Antibody mutations against a bacterial ArsR-type helix-turn-helix protein

An aspartate on one of the target's helices sits where the antibody's two chains meet, facing a lysine from one and an arginine from the other. The target is a bacterial HTH arsR-type domain-containing protein, and the binder is an antibody Fv. All structures and binding effects here are computed, so experiments might show something different.

Target: MHAFDVLGDPVRRRILELLAGGERSAGEIGAIVQDEFGISQPGVSQHLRVLRESGFATVRAAGTRRLYAVDPAPLQEVDVWLGPFRRFWTQRLDALGTEIARGRRARRTAGEAPEEAAGVPGGSPDSPSS

Starting design: VH: EVQLVESGGGLVQPDGSLRLSCAVSGYSSSSGKGMNWIRQTPGKGLEWVASVYPLGKTYYNPSVKGRITISRDGSKNTFYLQMNSLRAEDTAVYYCAKLYVTDGGGISYVWGQGTLVTVSS VL: DIQLTQSPSSLSASVGDRVTITCRASKSISDDGVNQLNWYQQKPGRAPKLLIYAADKDLSGVPSRFSGSGSGTDFTLTISSLQPEDFATYYCQQREGYPRTFGQGTKVEIK

This is the structural model for those sequences.
Amino acid sequence: MHAFDVLGDPVRRRILELLAGGERSAGEIGAIVQDEFGISQPGVSQHLRVLRESGFATVRAAGTRRLYAVDPAPLQEVDVWLGPFRRFWTQRLDALGTEIARGRRARRTAGEAPEEAAGVPGGSPDSPSS
Amino acid sequence: EVQLVESGGGLVQPDGSLRLSCAVSGYSSSSGKGMNWIRQTPGKGLEWVASVYPLGKTYYNPSVKGRITISRDGSKNTFYLQMNSLRAEDTAVYYCAKLYVTDGGGISYVWGQGTLVTVSS
Amino acid sequence: DIQLTQSPSSLSASVGDRVTITCRASKSISDDGVNQLNWYQQKPGRAPKLLIYAADKDLSGVPSRFSGSGSGTDFTLTISSLQPEDFATYYCQQREGYPRTFGQGTKVEIK
Repeated sequence: MHAFDVLGDPVRRRILELLAGGERSAGEIGAIVQDEFGISQPGVSQHLRVLRESGFATVRAAGTRRLYAVDPAPLQEVDVWLGPFRRFWTQRLDALGTEIARGRRARRTAGEAPEEAAGVPGGSPDSPSS
Repeated sequence: EVQLVESGGGLVQPDGSLRLSCAVSGYSSSSGKGMNWIRQTPGKGLEWVASVYPLGKTYYNPSVKGRITISRDGSKNTFYLQMNSLRAEDTAVYYCAKLYVTDGGGISYVWGQGTLVTVSS
Repeated sequence: DIQLTQSPSSLSASVGDRVTITCRASKSISDDGVNQLNWYQQKPGRAPKLLIYAADKDLSGVPSRFSGSGSGTDFTLTISSLQPEDFATYYCQQREGYPRTFGQGTKVEIK
């Protein structure tokens, strides 16, 4: 199943959001998702299976509980796919960042007396990844 | 914090109609995703009435099906319970309630204060 | 419909006592190892408050003296050392199916 097919379902997107802050048990995920979407626990378990089988989530045993966590690898693939499109909003952010950087350098030159990136090549140490 | 406030209760004659509101204040990542109505009587205790979820999915207790409709304001955090053909057995305190994920990632189950509906005998 | 039967319907107890309340479902409310049972506390004139979800899962802000256990059809709420603020009515609720249903309640009173 393609990463965008997995993310096309609002329940699966919500589960990943819930896991972004840390591990959760199947029961905790079920309690939240059932109250938010009205699906059954078997329905939640089916979504969790899709997330596991597609590589978006991992599960580990902790006694009688199963703890789910995000696996970032498929999300990184989506992030790479977004790369060519970032220029449509990065120009505004780059312009703002440049003005901030000029202000900071001016302060360093005047008084404080001090580098690249989350950017793969294009960000900046004139535009550091930040 | 998220708070729920019911309104619209009161005295109504049999076979009458009443519209209850549940206003949501505060924000959570759970906001706008579902709502539940529960009522309470001395004789029957707690009884689930109806639930509404995204995409218009609704569920009703068979005891009220056909007489009660749950709905939500589209972009607003207000939920409604339309009650028609009211009977003495519908006399109860009506609550809205919902699970919310907190900023710290935990769970809080929030109830309103309740609104009394009295159907005159 | 899934019926929930609580036992006892009422009890009298003293501060410091261990209290046990049971909830029995008319059919299994476990799915994939997750029990679809909540416990609520209600004081007179106030809305219910969730104590335990998924049969045994704790909530922030709920005292540790409250614990839940059980699976399938048989569930228990335990108060390990009763406090003055614990005199209330306790309800179980199943969320396995529709309609959602509650137990009839257990009133815990001062002896």

Binder residues are marked HC (heavy chain) or LC (light chain) and numbered sequentially along each chain; unmarked residues belong to the target. That aspartate is Asp35, and its salt-bridge partners are HC Lys98 and LC Arg95. Each mutant is compared with its parent, the best design so far.

1. Should HC K57R + HC Y59W + HC Y109R + LC R95K be considered a gain-of-binding mutant? Prediction: No, it loses binding by a wide margin. In the parent, HC Lys57 and, more faintly, HC Tyr59 meet Gly38, while HC Tyr109 grazes Asp35 and LC Arg95 pairs with it. The mutant cannot be placed reliably on the target, so no new contacts explain the loss.

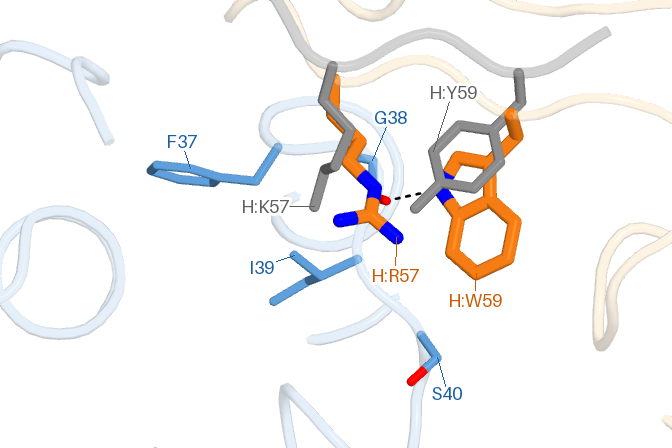
HC K57R + HC Y59W, with old side chains in gray, new ones in orange, and target Phe37, Gly38, Ile39 and Ser40 in blue. Each close-up shows one of several predicted models, with close polar atoms joined by dashes; the description keeps to bonds found in a majority of the models.

2. Is HC S29G + HC G105A affinity-enhancing, affinity-reducing or affinity-neutral? Prediction: Strongly affinity-reducing. HC Ser29 in CDR-H1 hydrogen-bonds to Arg14, a contact that glycine gives up. HC Ala105 in CDR-H3 keeps the backbone hydrogen bond to Arg24. The lost bond may matter, but adding or removing glycine could also change the shape of either loop.

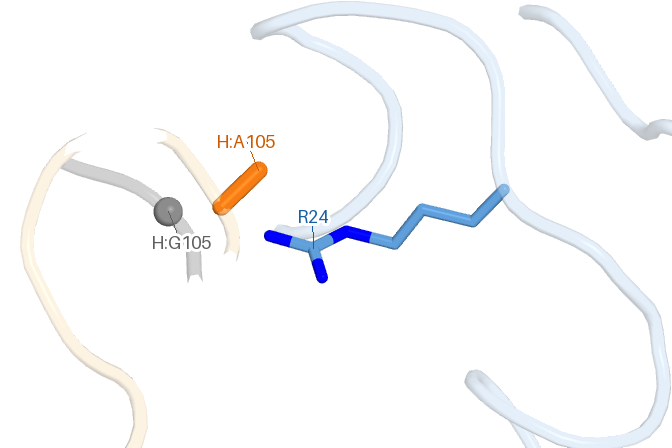
HC G105A beside target Arg24.

3. Does HC Y53G + LC Q36N favour or disfavour binding? Prediction: It strongly disfavours binding. The parent's HC Tyr53 in CDR-H2 lies across Asp35, Glu36, Phe37 and Gly38, and LC Gln36 rests against Gln41. No dependable pose emerges for the mutant. Deleting a broad aromatic surface is a plausible cause, although asparagine's shorter reach may contribute.

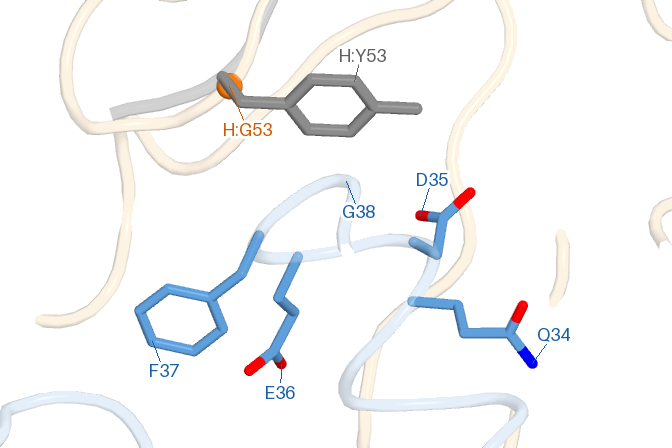
HC Y53G laid onto the parent's pose, with target residues Gln34 through Gly38.

4. Would HC K33A + LC R95Y bind better or worse than the parent? Prediction: Worse. Replacing HC Lys33 removes a positive charge near Arg14, but also a contact with Glu36. In CDR-L3, LC Tyr95 leans on Gln34 and cannot form arginine's salt bridge with Asp35. These losses seem to outweigh any relief of repulsion and a new contact between HC Ile107 and Glu28.

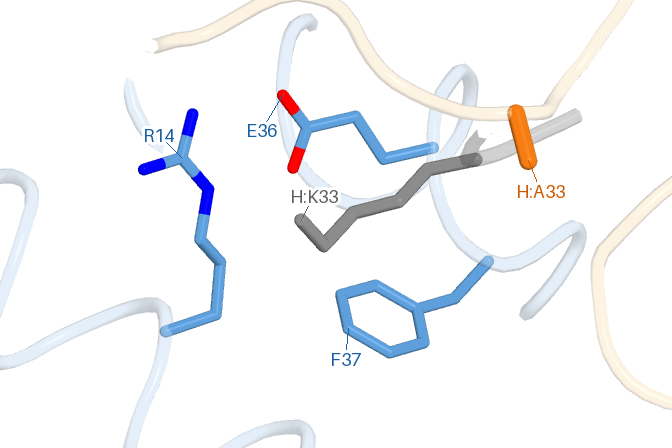
HC K33A with target Arg14, Glu36 and Phe37.

5. Does HC S29K + HC S30T + HC G34K + LC D31E count as a gain-of-binding mutant? Prediction: No, binding falls sharply. In the parent, HC Ser29 and HC Ser30 hydrogen-bond to Arg14 and Glu36 respectively, HC Gly34 skims Asp35 and Glu36, and LC Asp31 meets Gln41 and Pro42. The mutant's placement is uncertain, so repulsion from Arg14 or crowding by the new lysines is only a conjecture.

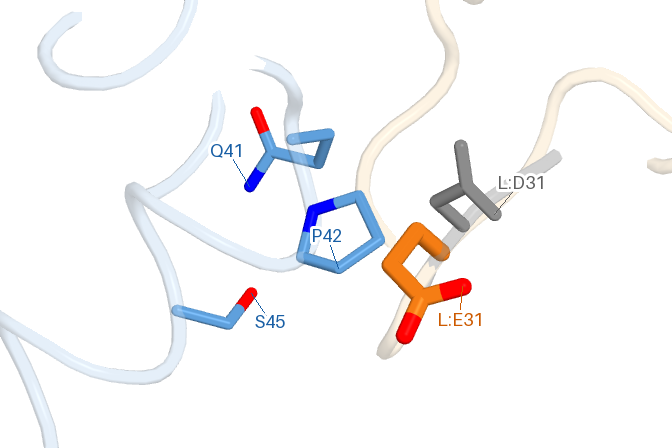
LC D31E with target Gln41, Pro42 and Ser45.

6. How should HC Y59N + HC V101L be categorised: affinity-enhancing, reducing or neutral? Prediction: Affinity-enhancing. HC Tyr59 only brushes Gly38, whereas the smaller asparagine hydrogen-bonds to its backbone, a natural way to grip a residue with no side chain. HC Leu101 keeps valine's hydrophobic contact with Ile32. Elsewhere, HC Leu55 reaches Phe37 and LC Tyr98 reaches Gly38, while HC Lys33 leaves both Arg14 and Glu36. Either mutation could be responsible, and both carry forward in the new parent.

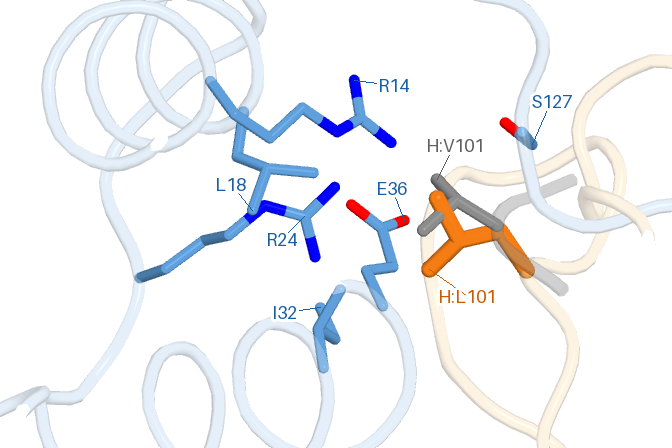
HC V101L with target residues including Leu18, Arg24, Ile32 and Glu36.

7. Is binding favoured or disfavoured by HC Y27G + HC Y100F + LC Y53N + LC R95L? Prediction: It is disfavoured. Neither HC position has a lasting target contact before or after. The framework residue LC Tyr53 covers Glu28 and Ala31, which asparagine fails to do, and LC Leu95 gives up the Asp35 salt bridge and a backbone hydrogen bond to Gln34. The binder also shifts, plausibly because it has lost these holds on the helix.

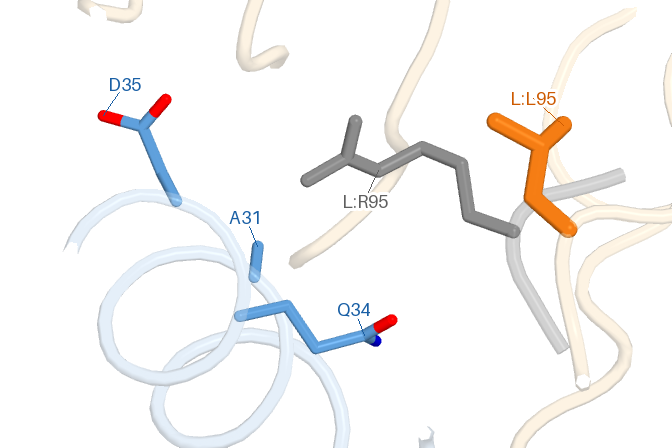
LC R95L with target Ala31, Gln34 and Asp35.

8. Would HC Y27F + HC Y100L + LC Y53I + LC Y98N bind better or worse than the parent? Prediction: Far worse. The HC positions again make no stable contact. LC Ile53 keeps Ala31 but loses Glu28, and LC Asn98 lacks tyrosine's contact with Gly38. As the pose changes, HC Lys57 stops packing against Gly38 and HC Asn59 loses its hydrogen bond there, suggesting that both chains loosen their grip on this loop.

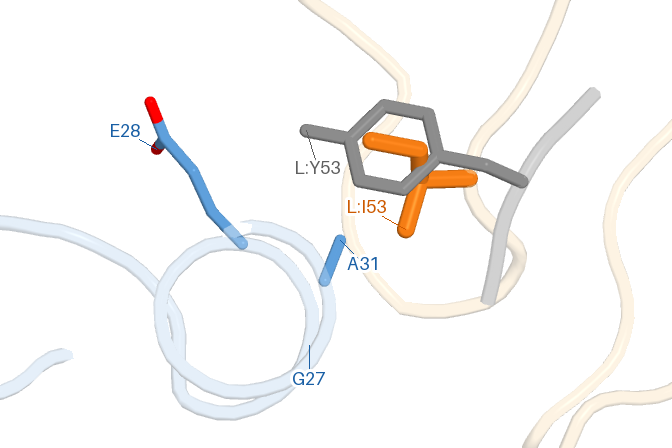
LC Y53I with target Gly27, Glu28 and Ala31.

9. Should HC S30G + HC Y100W be considered a gain-of-binding mutant? Prediction: No, binding is about the same. In this parent HC Ser30 no longer holds Glu36, and neither position engages the target consistently before or after mutation. That may explain why such different side chains are tolerated. The parent is kept.

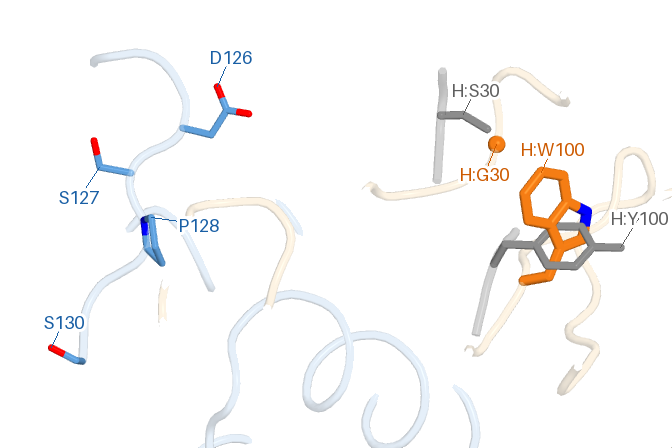
HC S30G + HC Y100W with target Asp126, Ser127, Pro128 and Ser130.

10. Is HC S30T + LC D31E + LC K57N + LC D58S affinity-enhancing, reducing or neutral? Prediction: Affinity-enhancing. LC Lys57 in CDR-L2 puts a positive charge near Arg65. With neutral asparagine there, neighbouring LC Asp56 gains a salt bridge to that arginine. LC Glu31 stays against Gln41 and Pro42 but loses aspartate's hydrogen bond to Ser45, and HC Ile107 picks up Glu28. The other two positions remain without steady contacts. Better charge matching is a likely explanation, though no mutant isolates it. All four mutations pass into the new parent.

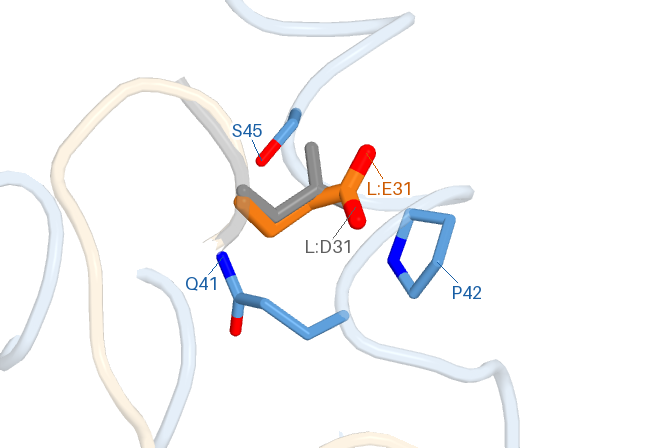
LC D31E beside target Gln41, Pro42 and Ser45.

11. Does HC Y100H + LC E31Y + LC Y53R + LC Y98I favour or disfavour binding? Prediction: It heavily disfavours binding. LC Tyr31 adds contact with Ser45, LC Arg53 trades Ala31 for a hydrogen bond to the Gly27 backbone, and HC His100 stays unengaged. At Gly38, however, the packing by LC Tyr98 and HC Lys57 and the hydrogen bond from HC Asn59 all disappear. The added contacts apparently cannot compensate.

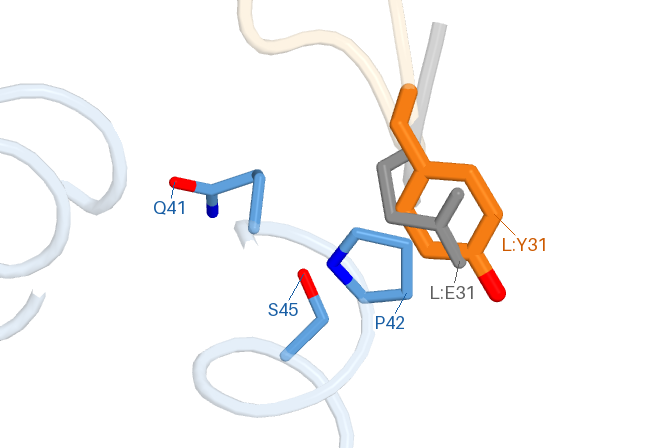
LC E31Y with target Gln41, Pro42 and Ser45.

12. Would HC Y109F + LC E96I bind better or worse than the parent? Prediction: Worse. Removing the hydroxyl of HC Tyr109 goes with the loss of its faint contact with Asp35. LC Ile96 keeps the backbone hydrogen bond with Gln41, while its packing moves from Pro42 to Gln41. The cost may be indirect, since LC Arg95 loses its Asp35 salt bridge and LC Gln36 its bond to the Gly27 backbone.

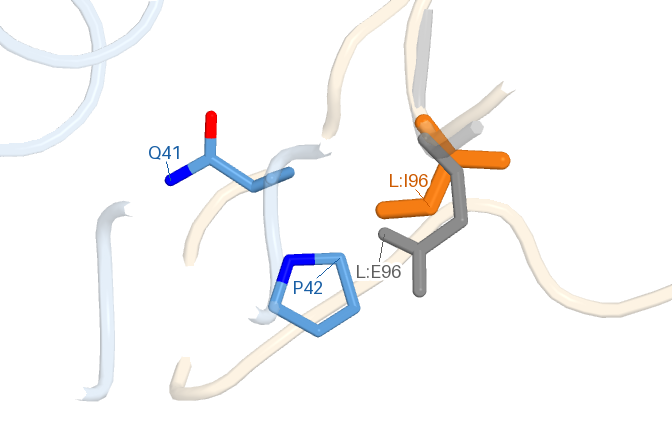
LC E96I with target Gln41 and Pro42.

13. Is HC L99V + LC Y53K a gain-of-binding mutant? Prediction: No, it loses binding. HC Leu99 in CDR-H3 spans Ala31, Ile32 and Asp35, but the shorter valine reaches only Asp35. LC Lys53 replaces tyrosine's packing with a salt bridge to Glu28, and LC Arg100 gains one to Asp35. These charge pairs seem not to repay the lost nonpolar contact and the broken bond between HC Asn59 and Gly38.

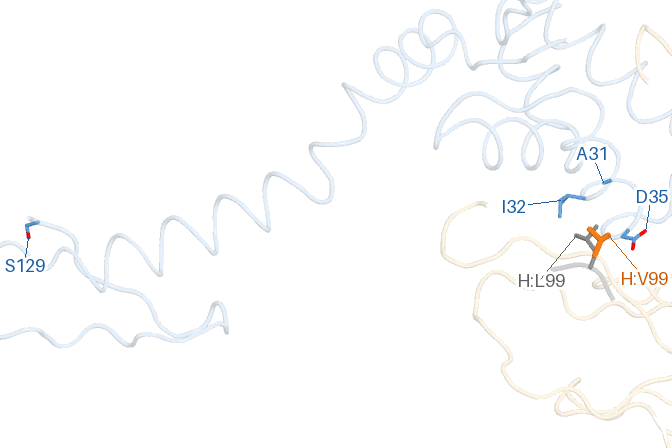
HC L99V with target residues including Ala31, Ile32 and Asp35.

14. Which describes HC S29I + HC I107L + LC E31N + LC D56N: affinity-enhancing, reducing or neutral? Prediction: Affinity-reducing. HC Leu107 and LC Asn31 keep the parent's contacts, and HC Ile29, like the parent's serine, has no stable partner. LC Asn56 preserves the hydrogen bonds to Thr64 and Arg65 but lacks the charge for a salt bridge. LC Arg95 also loses its pairing with Asp35, so the missing ionic contacts are a likely cause.

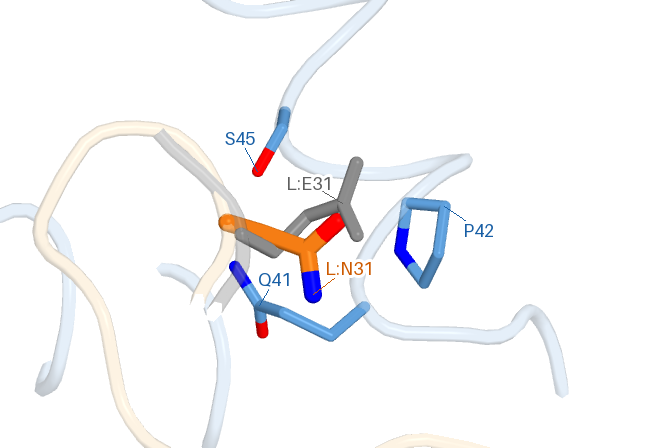
LC E31N with target Gln41, Pro42 and Ser45.

15. Does HC Y27M + HC N59F + HC G105P + HC I107N favour or disfavour binding? Prediction: It disfavours binding. HC Phe59 touches Gly38 but cannot supply asparagine's hydrogen bond. HC Pro105, with its constrained backbone, loses the bond to Arg24, and polar HC Asn107 leaves Ile32 and only grazes Glu28. HC Met27 remains unengaged. Together these losses appear to outweigh a new salt bridge between HC Lys33 and Glu36.

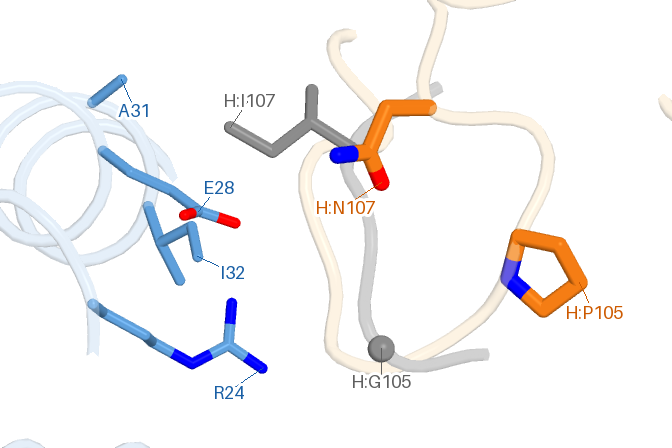
HC I107N + HC G105P with target Arg24, Glu28, Ala31 and Ile32.

The best design overall is mutant 10, which carries HC S30T + HC Y59N + HC V101L + LC D31E + LC K57N + LC D58S. It is predicted to bind better than the starting design, and its interface is modelled with confidence.

Final design: VH: EVQLVESGGGLVQPDGSLRLSCAVSGYSSTSGKGMNWIRQTPGKGLEWVASVYPLGKTNYNPSVKGRITISRDGSKNTFYLQMNSLRAEDTAVYYCAKLYLTDGGGISYVWGQGTLVTVSS VL: DIQLTQSPSSLSASVGDRVTITCRASKSISEDGVNQLNWYQQKPGRAPKLLIYAADNSLSGVPSRFSGSGSGTDFTLTISSLQPEDFATYYCQQREGYPRTFGQGTKVEIK

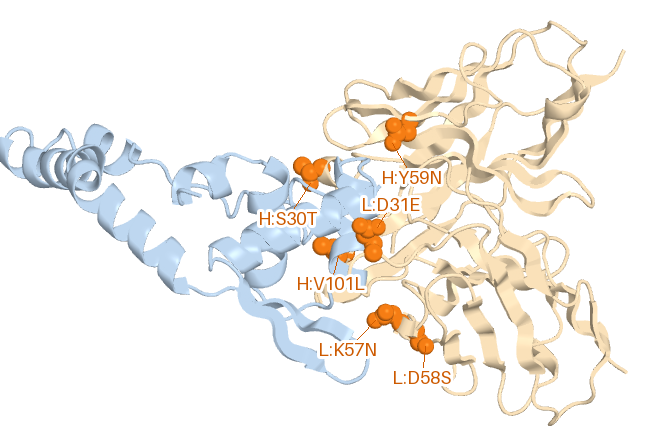
The whole final complex, with the target in pale blue, the binder in pale orange and side chains that differ from the start as orange spheres.

What this target wants must be inferred, because every mutant combines mutations. Along the helix from Glu28 to Asp35, the predictions favour large aliphatic side chains at HC Leu99, HC Leu101 and HC Ile107, an aromatic ring at LC Tyr53, and a positive charge at LC Arg95 to pair with Asp35. Around Gly38, they favour the rings of HC Tyr53 and LC Tyr98, with a compact hydrogen-bond donor at HC Asn59. Near Arg65, they favour acidic LC Asp56 beside neutral LC Asn57. Polar contacts extend the modelled interface, with LC Gln36 and the backbone of LC Glu96 holding Gln41, and LC Asp32 pairing with Arg49.

The predictions argue against stripping the contacting rings at HC Tyr53, LC Tyr53 and LC Tyr98, putting shorter or polar side chains against Ile32, replacing HC Gly105, or placing positive charge next to Arg65. Above all, they favour keeping the LC Arg95 salt bridge to Asp35 and the HC Asn59 hydrogen bond to Gly38: every mutant that loses either is predicted to bind worse, whatever it gains elsewhere.